User: What is the target?

Advisor: It is a coil-containing protein from an unclassified Caudoviricetes virus, possibly just one domain. The binder is a nanobody.

User: Here are the sequences.

Target: MELFAKAVKSGLTFATERGRITPQDLWNLPLTGNNGFNLKTVSRELLKAVKVTQEEDLVTETNSVDASNQLRLEVIKFIIADKKEEKEINEKTLENKQKREQLLKLKAKKQGEAMEELSVEEIDAQLAALNS

Starting nanobody: QVQLQESGGGLVQAGGSLRLTCALSERTFGIISLGWFRQPPGKEREFVASLRILSGRTHYTDSVKGRFTISRDNAENTLYLQMNSLKTEDTAVYYCAARDVNNGGGVGEYDYWGQGTQVTVSS

This is the structural model for those sequences.
């Protein structure tokens, strides 16, 4: 992906409570939890830095710090969106599996009930056929 | 905006194979996933397969698992759907689609769509 190639070539790193990390390390972080070492925390601090810079520099267009932070924001935004979609897919897959299991149990029960009823009526029909 | 164009549809006998191709207009800038959907005759459009751009992970609807394979060629900016062991119930118009990074919708909610290509499986 061109975005990540640009980040790697520029030597981009992300500030965290555990030091600066690479885009690859960032990709391996969870969305939340992990005692605060996660994408939610890293992205929140990055957004603060981007906002402060924009508010302090109303006259000038852009500096190198702003450009690097915009690239960081694009990278982390893409990673977060990907992980959210994975979470959504996994949750839906689990729901569908559970629903399928419930329906299969119900089908088996109704099939057994139908077999029991048919068995009696079929025996009676076979007995009747023997007397015809 | 991403423009998508399918090709490779046609008539094929049951048990046969077909490979669909989806050309994307430019690199998948801002796209988190690509997918294939299909609309059987007289039915609603349904999900077939998806591929996540970052991880490469794939997801398939149950009726095509083990028979269909979604893949992509980054160099050619192309999405594929390899369809093996085709059945008459696979007859449909097949669409490729792309999901934008900003789409907050649920699974299967896609932003950009191709025109579709007809696949007809005869017995």
């Amino acid at each position: 992906m061109e975005l990540f190639a640009k980040a790697v070539k520029s030597g981009l790193t992300f500030a965290t409570e555990r030091g600066r990390i690479t885009p690859q390390d960032l990709w391996n972080l969870p969305l939340t939890g992990n005692n605060g070492f996660n994408l939610k925390t890293v992205s929140r601090e990055l957004l603060k830095a981007v906002k402060v810079t924009q508010e302090e520099d109303l006259v000038t267009e852009t500096n190198s710090v702003d450009a690097s932070n915009q690239l960081r924001l694009e990278v982390i935004k893409f990673i977060i969106a990907d992980k959210k979609e994975e979470k959504e897919i996994n949750e839906k897959t689990l729901e569908n599996k559970q629903k399928r299991e419930q329906l299969l149990k119900l089908k088996a029960k109704k099939q057994g009930e139908a077999m029991e009823e048919l068995s009696v009526e079929e025996i009676d029909a076979q007995l009747a056929a023997l007397n015809s | 905006q991403v423009q998508l164009q399918e090709s490779g549809g046609g008539l094929v006998q049951a048990g046969g194979s077909l490979r669909l191709t989806c050309a994307l207009s430019e690199r998948t800038f801002g796209i988190i996933s690509l997918g294939w959907f299909r609309q059987p005759p007289g039915k609603e459009r349904e999900f077939v397969a998806s591929l996540r751009i970052l991880s490469g992970r794939t997801h398939y609807t149950d009726s095509v698992k083990g028979r269909f394979t979604i893949s992509r060629d980054n160099a050619e900016n192309t999405l594929y759907l390899q369809m093996n062991s085709l059945k008459t119930e696979d007859t449909a118009v097949y669409y490729c689609a792309a999901r934008d990074v900003n789409n907050g919708g649920g699974v299967g909610e896609y932003d950009y769509w191709g025109q579709g290509t007809q696949v007809t499986v005869s017995s």

Where is the site?

Advisor: Mainly on a helical stretch of the target, from Lys77 to Lys92. Numbering is sequential along each chain, with no antibody scheme, and every replacement is in the nanobody. All structures and binding outcomes here are computer predictions, not measurements.

User: Assess whether glycine 105 to lysine damages binding.

Advisor: Gly105, in CDR3, grazes the target's Glu88. Predicted binding suffers, and no reliable pose emerges. Lysine might seem suited to a nearby glutamate, but the loop may need glycine's flexibility or small size.

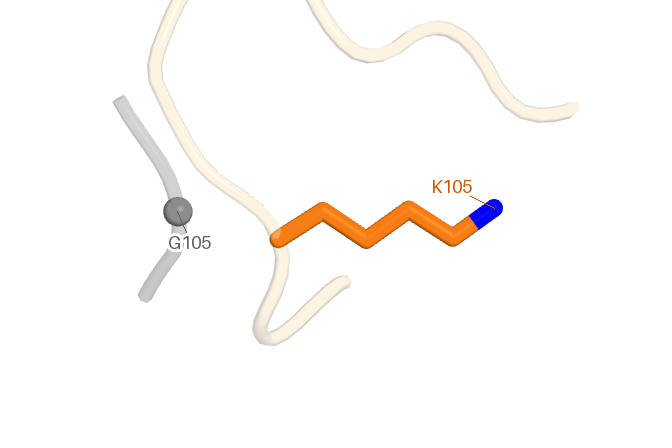
Glycine 105 to lysine, with no target residue near enough to draw; close-ups show old side chains gray, new ones orange and target residues blue. In every panel, a dashed line is a polar contact in that particular model; the discussion ignores those that don't recur across predictions.

User: How would you categorise isoleucine 32 to proline, leucine 54 to tyrosine and serine 55 to aspartate?

Advisor: Ile32, in CDR1, rests on the target's Phe78, Ala81 and Glu85. In CDR2, Leu54 meets the target's Phe4, Trp27, Phe78, Ile79 and Asp82, while Ser55 brushes Trp27 and Asp82. The set is predicted to reduce affinity, leaving the pose uncertain. Proline may distort CDR1, or aspartate may repel Asp82.

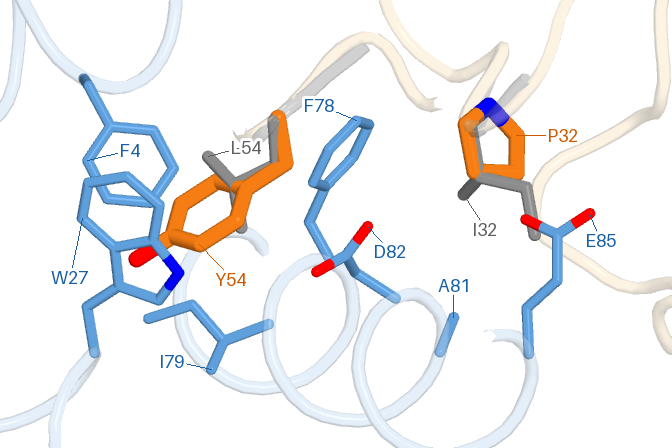
Tyrosine 54 and proline 32 near the target's Phe4, Trp27 and Phe78.

User: Does binding go down after serine 33 to arginine, arginine 52 to histidine and histidine 59 to methionine?

Advisor: Ser33 hydrogen-bonds to the target's Glu85, Arg52 forms salt bridges with its Asp82 and Glu86, and His59 touches its Ile89. Predicted binding goes down, with no dependable pose. Histidine is shorter than arginine and mostly uncharged, so it probably cannot keep those bridges.

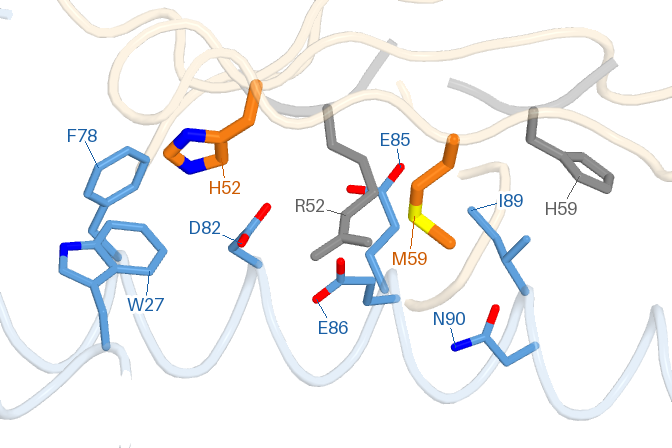
Histidine 52 and methionine 59 near the target's Asp82, Glu86 and Ile89.

User: Do isoleucine 32 to lysine, arginine 52 to histidine and leucine 54 to serine weaken or strengthen binding?

Advisor: Ile32 and Leu54 both cover the target's Phe78, and Arg52 pairs with its acids. Modelled binding weakens, and placement is uncertain. Losing nonpolar cover and salt bridges together could explain it.

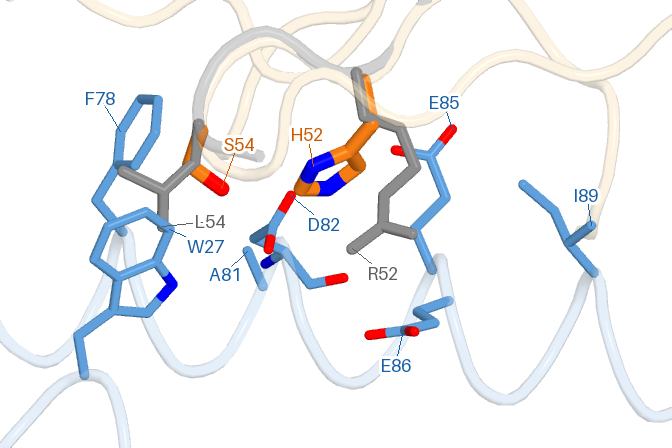
Histidine 52 and serine 54 near the target's Trp27, Phe78 and Asp82.

User: Is binding damaged by glycine 30 to aspartate, arginine 52 to histidine and tyrosine 110 to leucine?

Advisor: Gly30 and Tyr110 only skim the target's Phe78 and Glu85 respectively, while Arg52 bridges its Asp82 and Glu86. Predicted binding suffers, without a clear pose. Suspicion falls on losing Arg52, though it is not replaced alone.

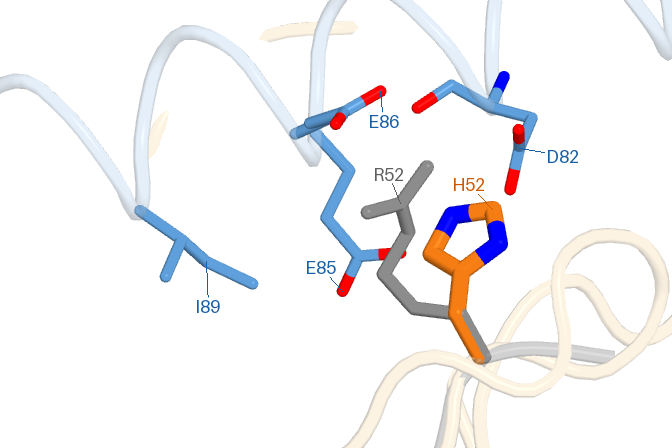
Histidine 52 near the target's Asp82, Glu85 and Glu86.

User: Categorise isoleucine 31 to arginine, isoleucine 53 to valine and arginine 57 to glutamine.

Advisor: Both isoleucines lightly touch the target's Phe78, and Arg57, in CDR2, forms a salt bridge with its Glu86. The prediction is affinity-reducing, with no trustworthy pose. Glutamine lacks the charge for that bridge, which may contribute.

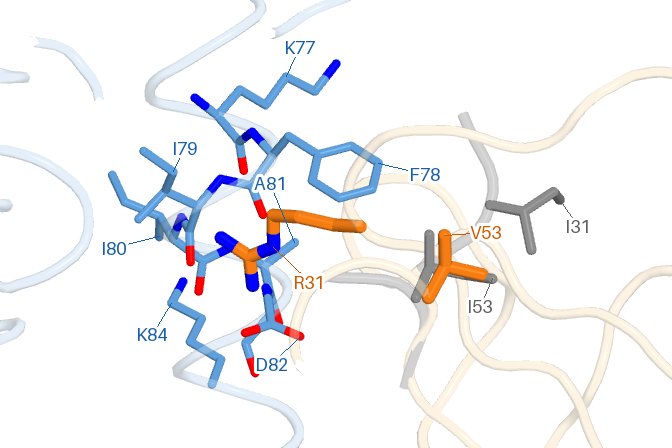
Arginine 31 and valine 53 near the target's Lys77, Phe78 and Ala81.

User: After isoleucine 32 to leucine, serine 33 to glutamate, arginine 57 to phenylalanine and arginine 99 to phenylalanine, does binding drop?

Advisor: Ile32 and Ser33 contact the target's Glu85, Arg57 pairs with its Glu86, and Arg99, in CDR3, with its Glu85 and Glu88. Computed binding drops, and the pose is unresolved. Removing two positive charges and adding a negative one likely suits this acidic helix poorly.

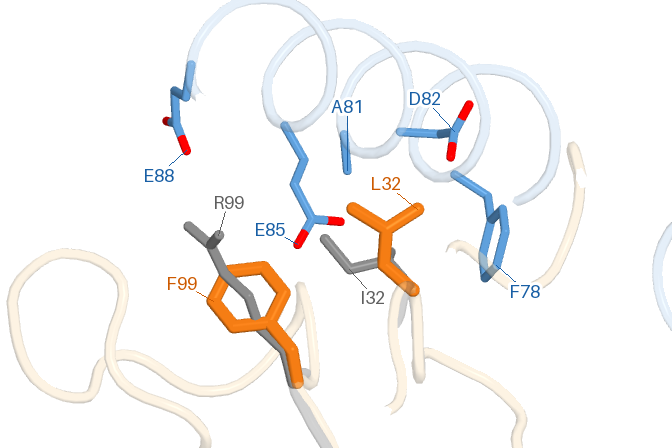
Leucine 32 and phenylalanine 99 near the target's Phe78, Glu85 and Glu88.

User: Is binding weaker or stronger with isoleucine 31 to valine, serine 33 to asparagine and arginine 57 to glycine?

Advisor: Ile31 grazes the target's Phe78, Ser33 bonds to its Glu85, and Arg57 to its Glu86. It is predicted to be weaker, with no firm pose. Glycine gives up the salt bridge, and asparagine may fit serine's place badly.

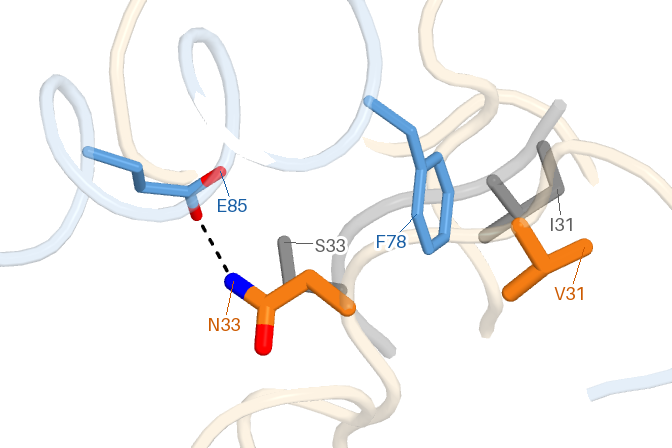
Asparagine 33 and valine 31 near the target's Phe78 and Glu85.

User: Assess whether glycine 30 to asparagine, isoleucine 32 to proline, arginine 52 to lysine and valine 101 to isoleucine harm binding.

Advisor: Gly30 brushes the target's Phe78, Ile32 and Val101 lie against it, and Arg52 bridges the target's Asp82 and Glu86. Predicted binding suffers, with no convincing pose. Lysine keeps the charge but may not span both acids, and proline is again a suspect.

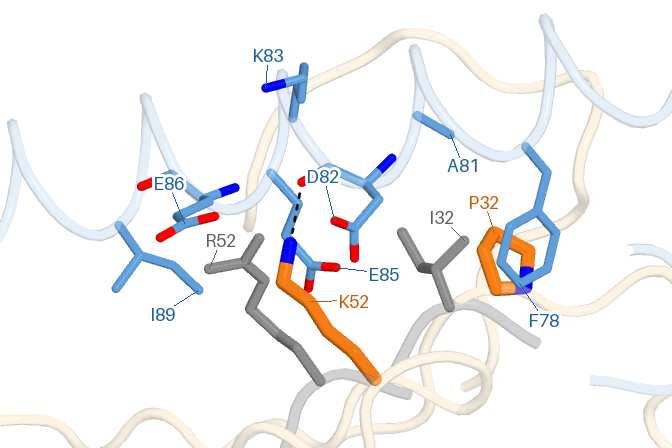
Lysine 52 and proline 32 near the target's Phe78, Asp82 and Glu86.

User: Which category fits isoleucine 32 to leucine, arginine 99 to lysine, asparagine 103 to leucine and valine 107 to isoleucine?

Advisor: Ile32 touches the target's Phe78, Ala81 and Glu85, Arg99 its Glu85 and Glu88, and Val107 its Glu88 and Ile89. Asn103 has no lasting contact. The prediction is roughly affinity-neutral, so the starting nanobody remains the best design so far.

Leu32 trades Glu85 for Asp82, Lys99 keeps only Glu85, Ile107 keeps only Ile89, and Leu103 stays free. Arg52 gains a bridge to Glu85, while the hydrogen bonds from Ser33 and Asn102 disappear. Largely conserved chemistry probably lets these shifts balance.

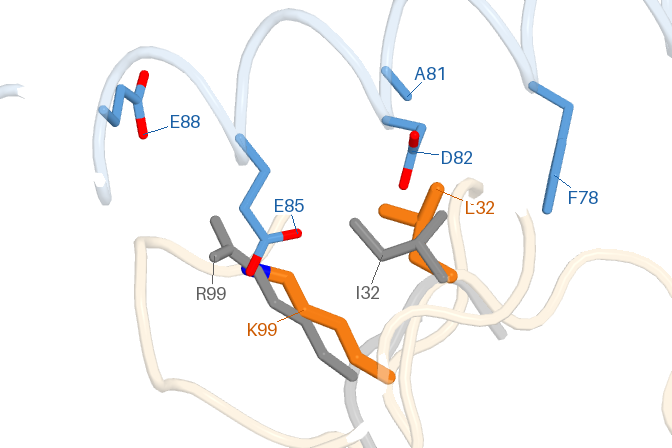
Leucine 32 and lysine 99 near the target's Ala81, Asp82 and Glu85.

User: Does binding fall with glycine 30 to valine, leucine 54 to glutamine and tyrosine 110 to proline?

Advisor: Gly30 and Tyr110 scarcely reach the target, whereas Leu54 sits among its Phe4, Trp27 and Phe78. Modelled binding falls, leaving no credible pose. Polar glutamine may suit those rings poorly, or proline may disturb CDR3.

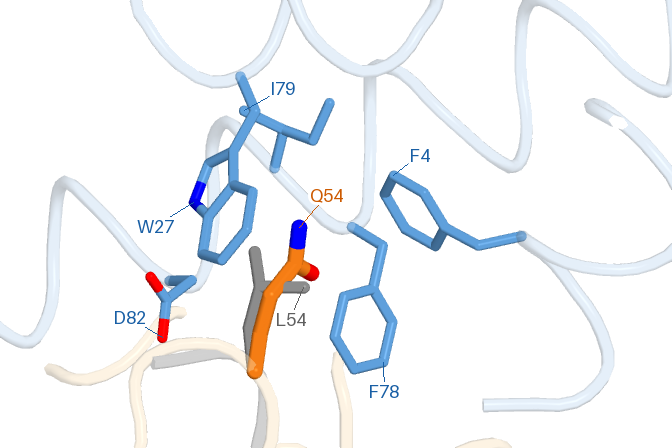
Glutamine 54 near the target's Phe4, Trp27 and Phe78.

User: Do isoleucine 31 to methionine, arginine 52 to alanine, arginine 57 to phenylalanine and arginine 99 to threonine strengthen or weaken it?

Advisor: Ile31 skims the target's Phe78, and the arginines together pair with its Asp82, Glu85, Glu86 and Glu88. Predicted binding weakens, and the pose is unclear. The likely cause is removing every residue that supplies a salt bridge.

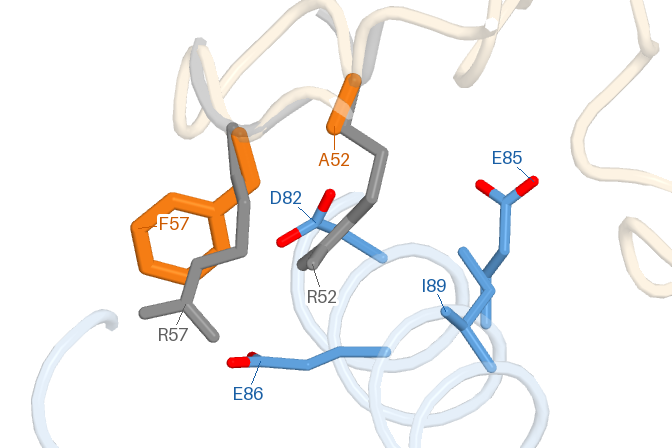
Alanine 52 and phenylalanine 57 near the target's Asp82 and Glu86.

User: Assess whether arginine 57 to lysine damages binding.

Advisor: Arg57 forms a salt bridge with the target's Glu86. Predicted binding improves, making this the best design so far. Lys57 keeps the same bridge, so the contacts do not explain the gain, although this step isolates the replacement.

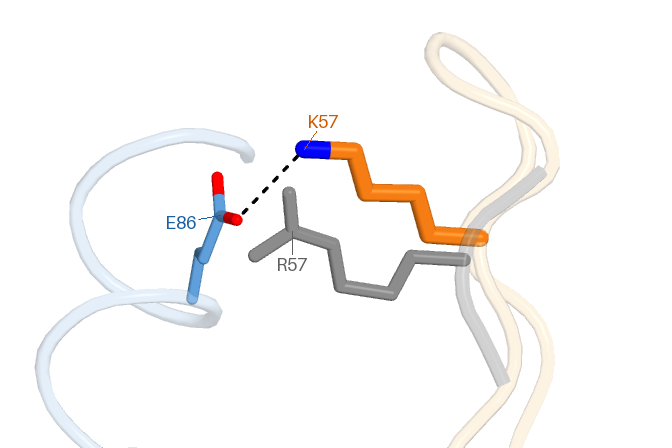
Arginine 57 to lysine beside the target's Glu86.

User: Building on that, categorise phenylalanine 29 to glutamate, isoleucine 32 to leucine and glycine 108 to tyrosine.

Advisor: In this design, Phe29, in CDR1, rests on the target's Leu3 and Glu74, and Ile32 on its Phe78 and Ala81. Gly108, in CDR3, has no stable contact. The set is predicted to enhance affinity, and all three carry forward.

Glu29 makes no lasting contact, Leu32 meets the target's Ala81, Asp82 and Glu85, and Tyr108 reaches its Lys92. Arg52 adds a bridge to Glu85. A tyrosine ring against lysine's long side chain may usefully extend the interface, but no single replacement can be credited.

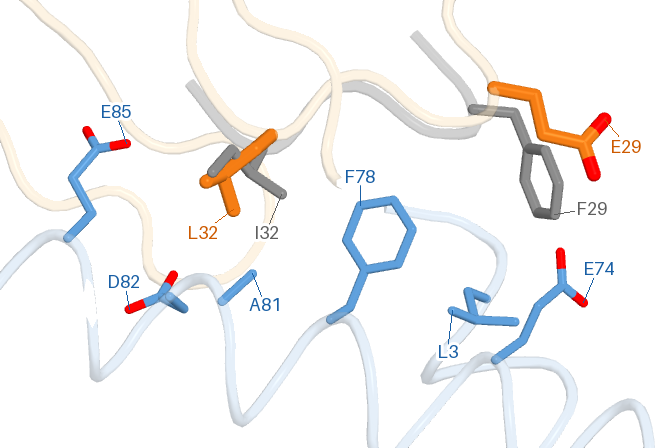
Leucine 32 and glutamate 29 with the target's Leu3, Ala81 and Asp82.

User: Does binding go down after glycine 30 to asparagine, serine 33 to threonine, leucine 54 to tyrosine and valine 107 to proline?

Advisor: Gly30 grazes the target's Phe78, and Ser33 bonds to its Glu85. Leu54 touches its Phe4, Trp27, Phe78 and Ile79, and Val107 its Glu85, Glu88, Ile89 and Lys92. Predicted binding goes up instead, and all four are kept.

Asn30 still only grazes Phe78. Thr33 keeps the hydrogen bond and adds packing on Glu85. Tyr54 leaves Ile79 but reaches the target's Met1 and Leu3 alongside the three rings, while Pro107 holds Glu88 and Ile89. Broader nonpolar cover may help, and proline may stiffen CDR3. Tyr54 and Asn30 each appeared in a poorer set containing Pro32, so accompanying changes seem to matter.

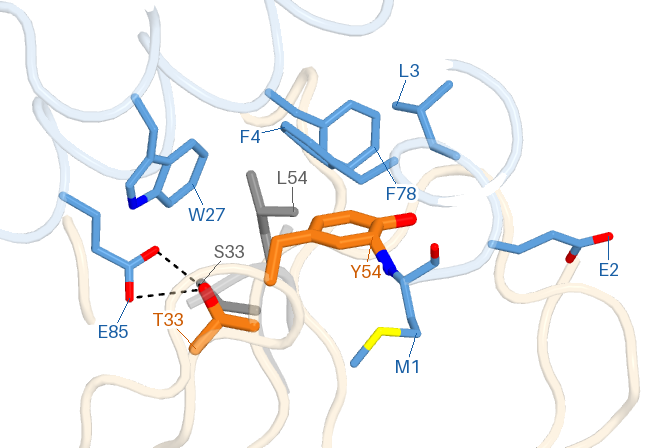
Tyrosine 54 and threonine 33 with the target's Leu3, Phe4, Trp27 and Glu85.

User: Which design is best overall?

Advisor: That one. Its predicted binding is far better than the start's, though confidence in the interface is moderate.

Its sequence: QVQLQESGGGLVQAGGSLRLTCALSERTENILTLGWFRQPPGKEREFVASLRIYSGKTHYTDSVKGRFTISRDNAENTLYLQMNSLKTEDTAVYYCAARDVNNGGGPYEYDYWGQGTQVTVSS

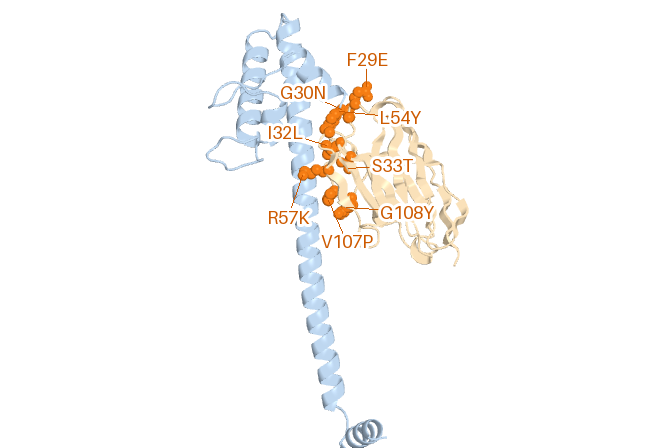
The final complex, target pale blue and nanobody pale orange, with changed side chains as orange spheres.

User: What does this target want from a binder?

Advisor: The predictions favor positive charge facing the target's Asp82, Glu85 and Glu86. Nanobody Arg52 bridges all three, and Arg99 supports it at Glu85. Small hydroxyl-bearing residues at 33 and 55 add hydrogen bonds, as does His59. Lysine is favored at 57, although its bridge is not evident in the final model.

They also favor a large, ring-bearing or nonpolar residue at 54 for the target's aromatic cluster, leucine at 32, valine at 101 against its Phe78, and Pro107 and Tyr108 over its Ile89 and Lys92.

They argue against lysine at 105. Less certainly, since these changes come in groups, they suggest avoiding loss of Arg52, uncharged residues at 57 or 99, proline at 32, charge at 33, and serine or glutamine at 54.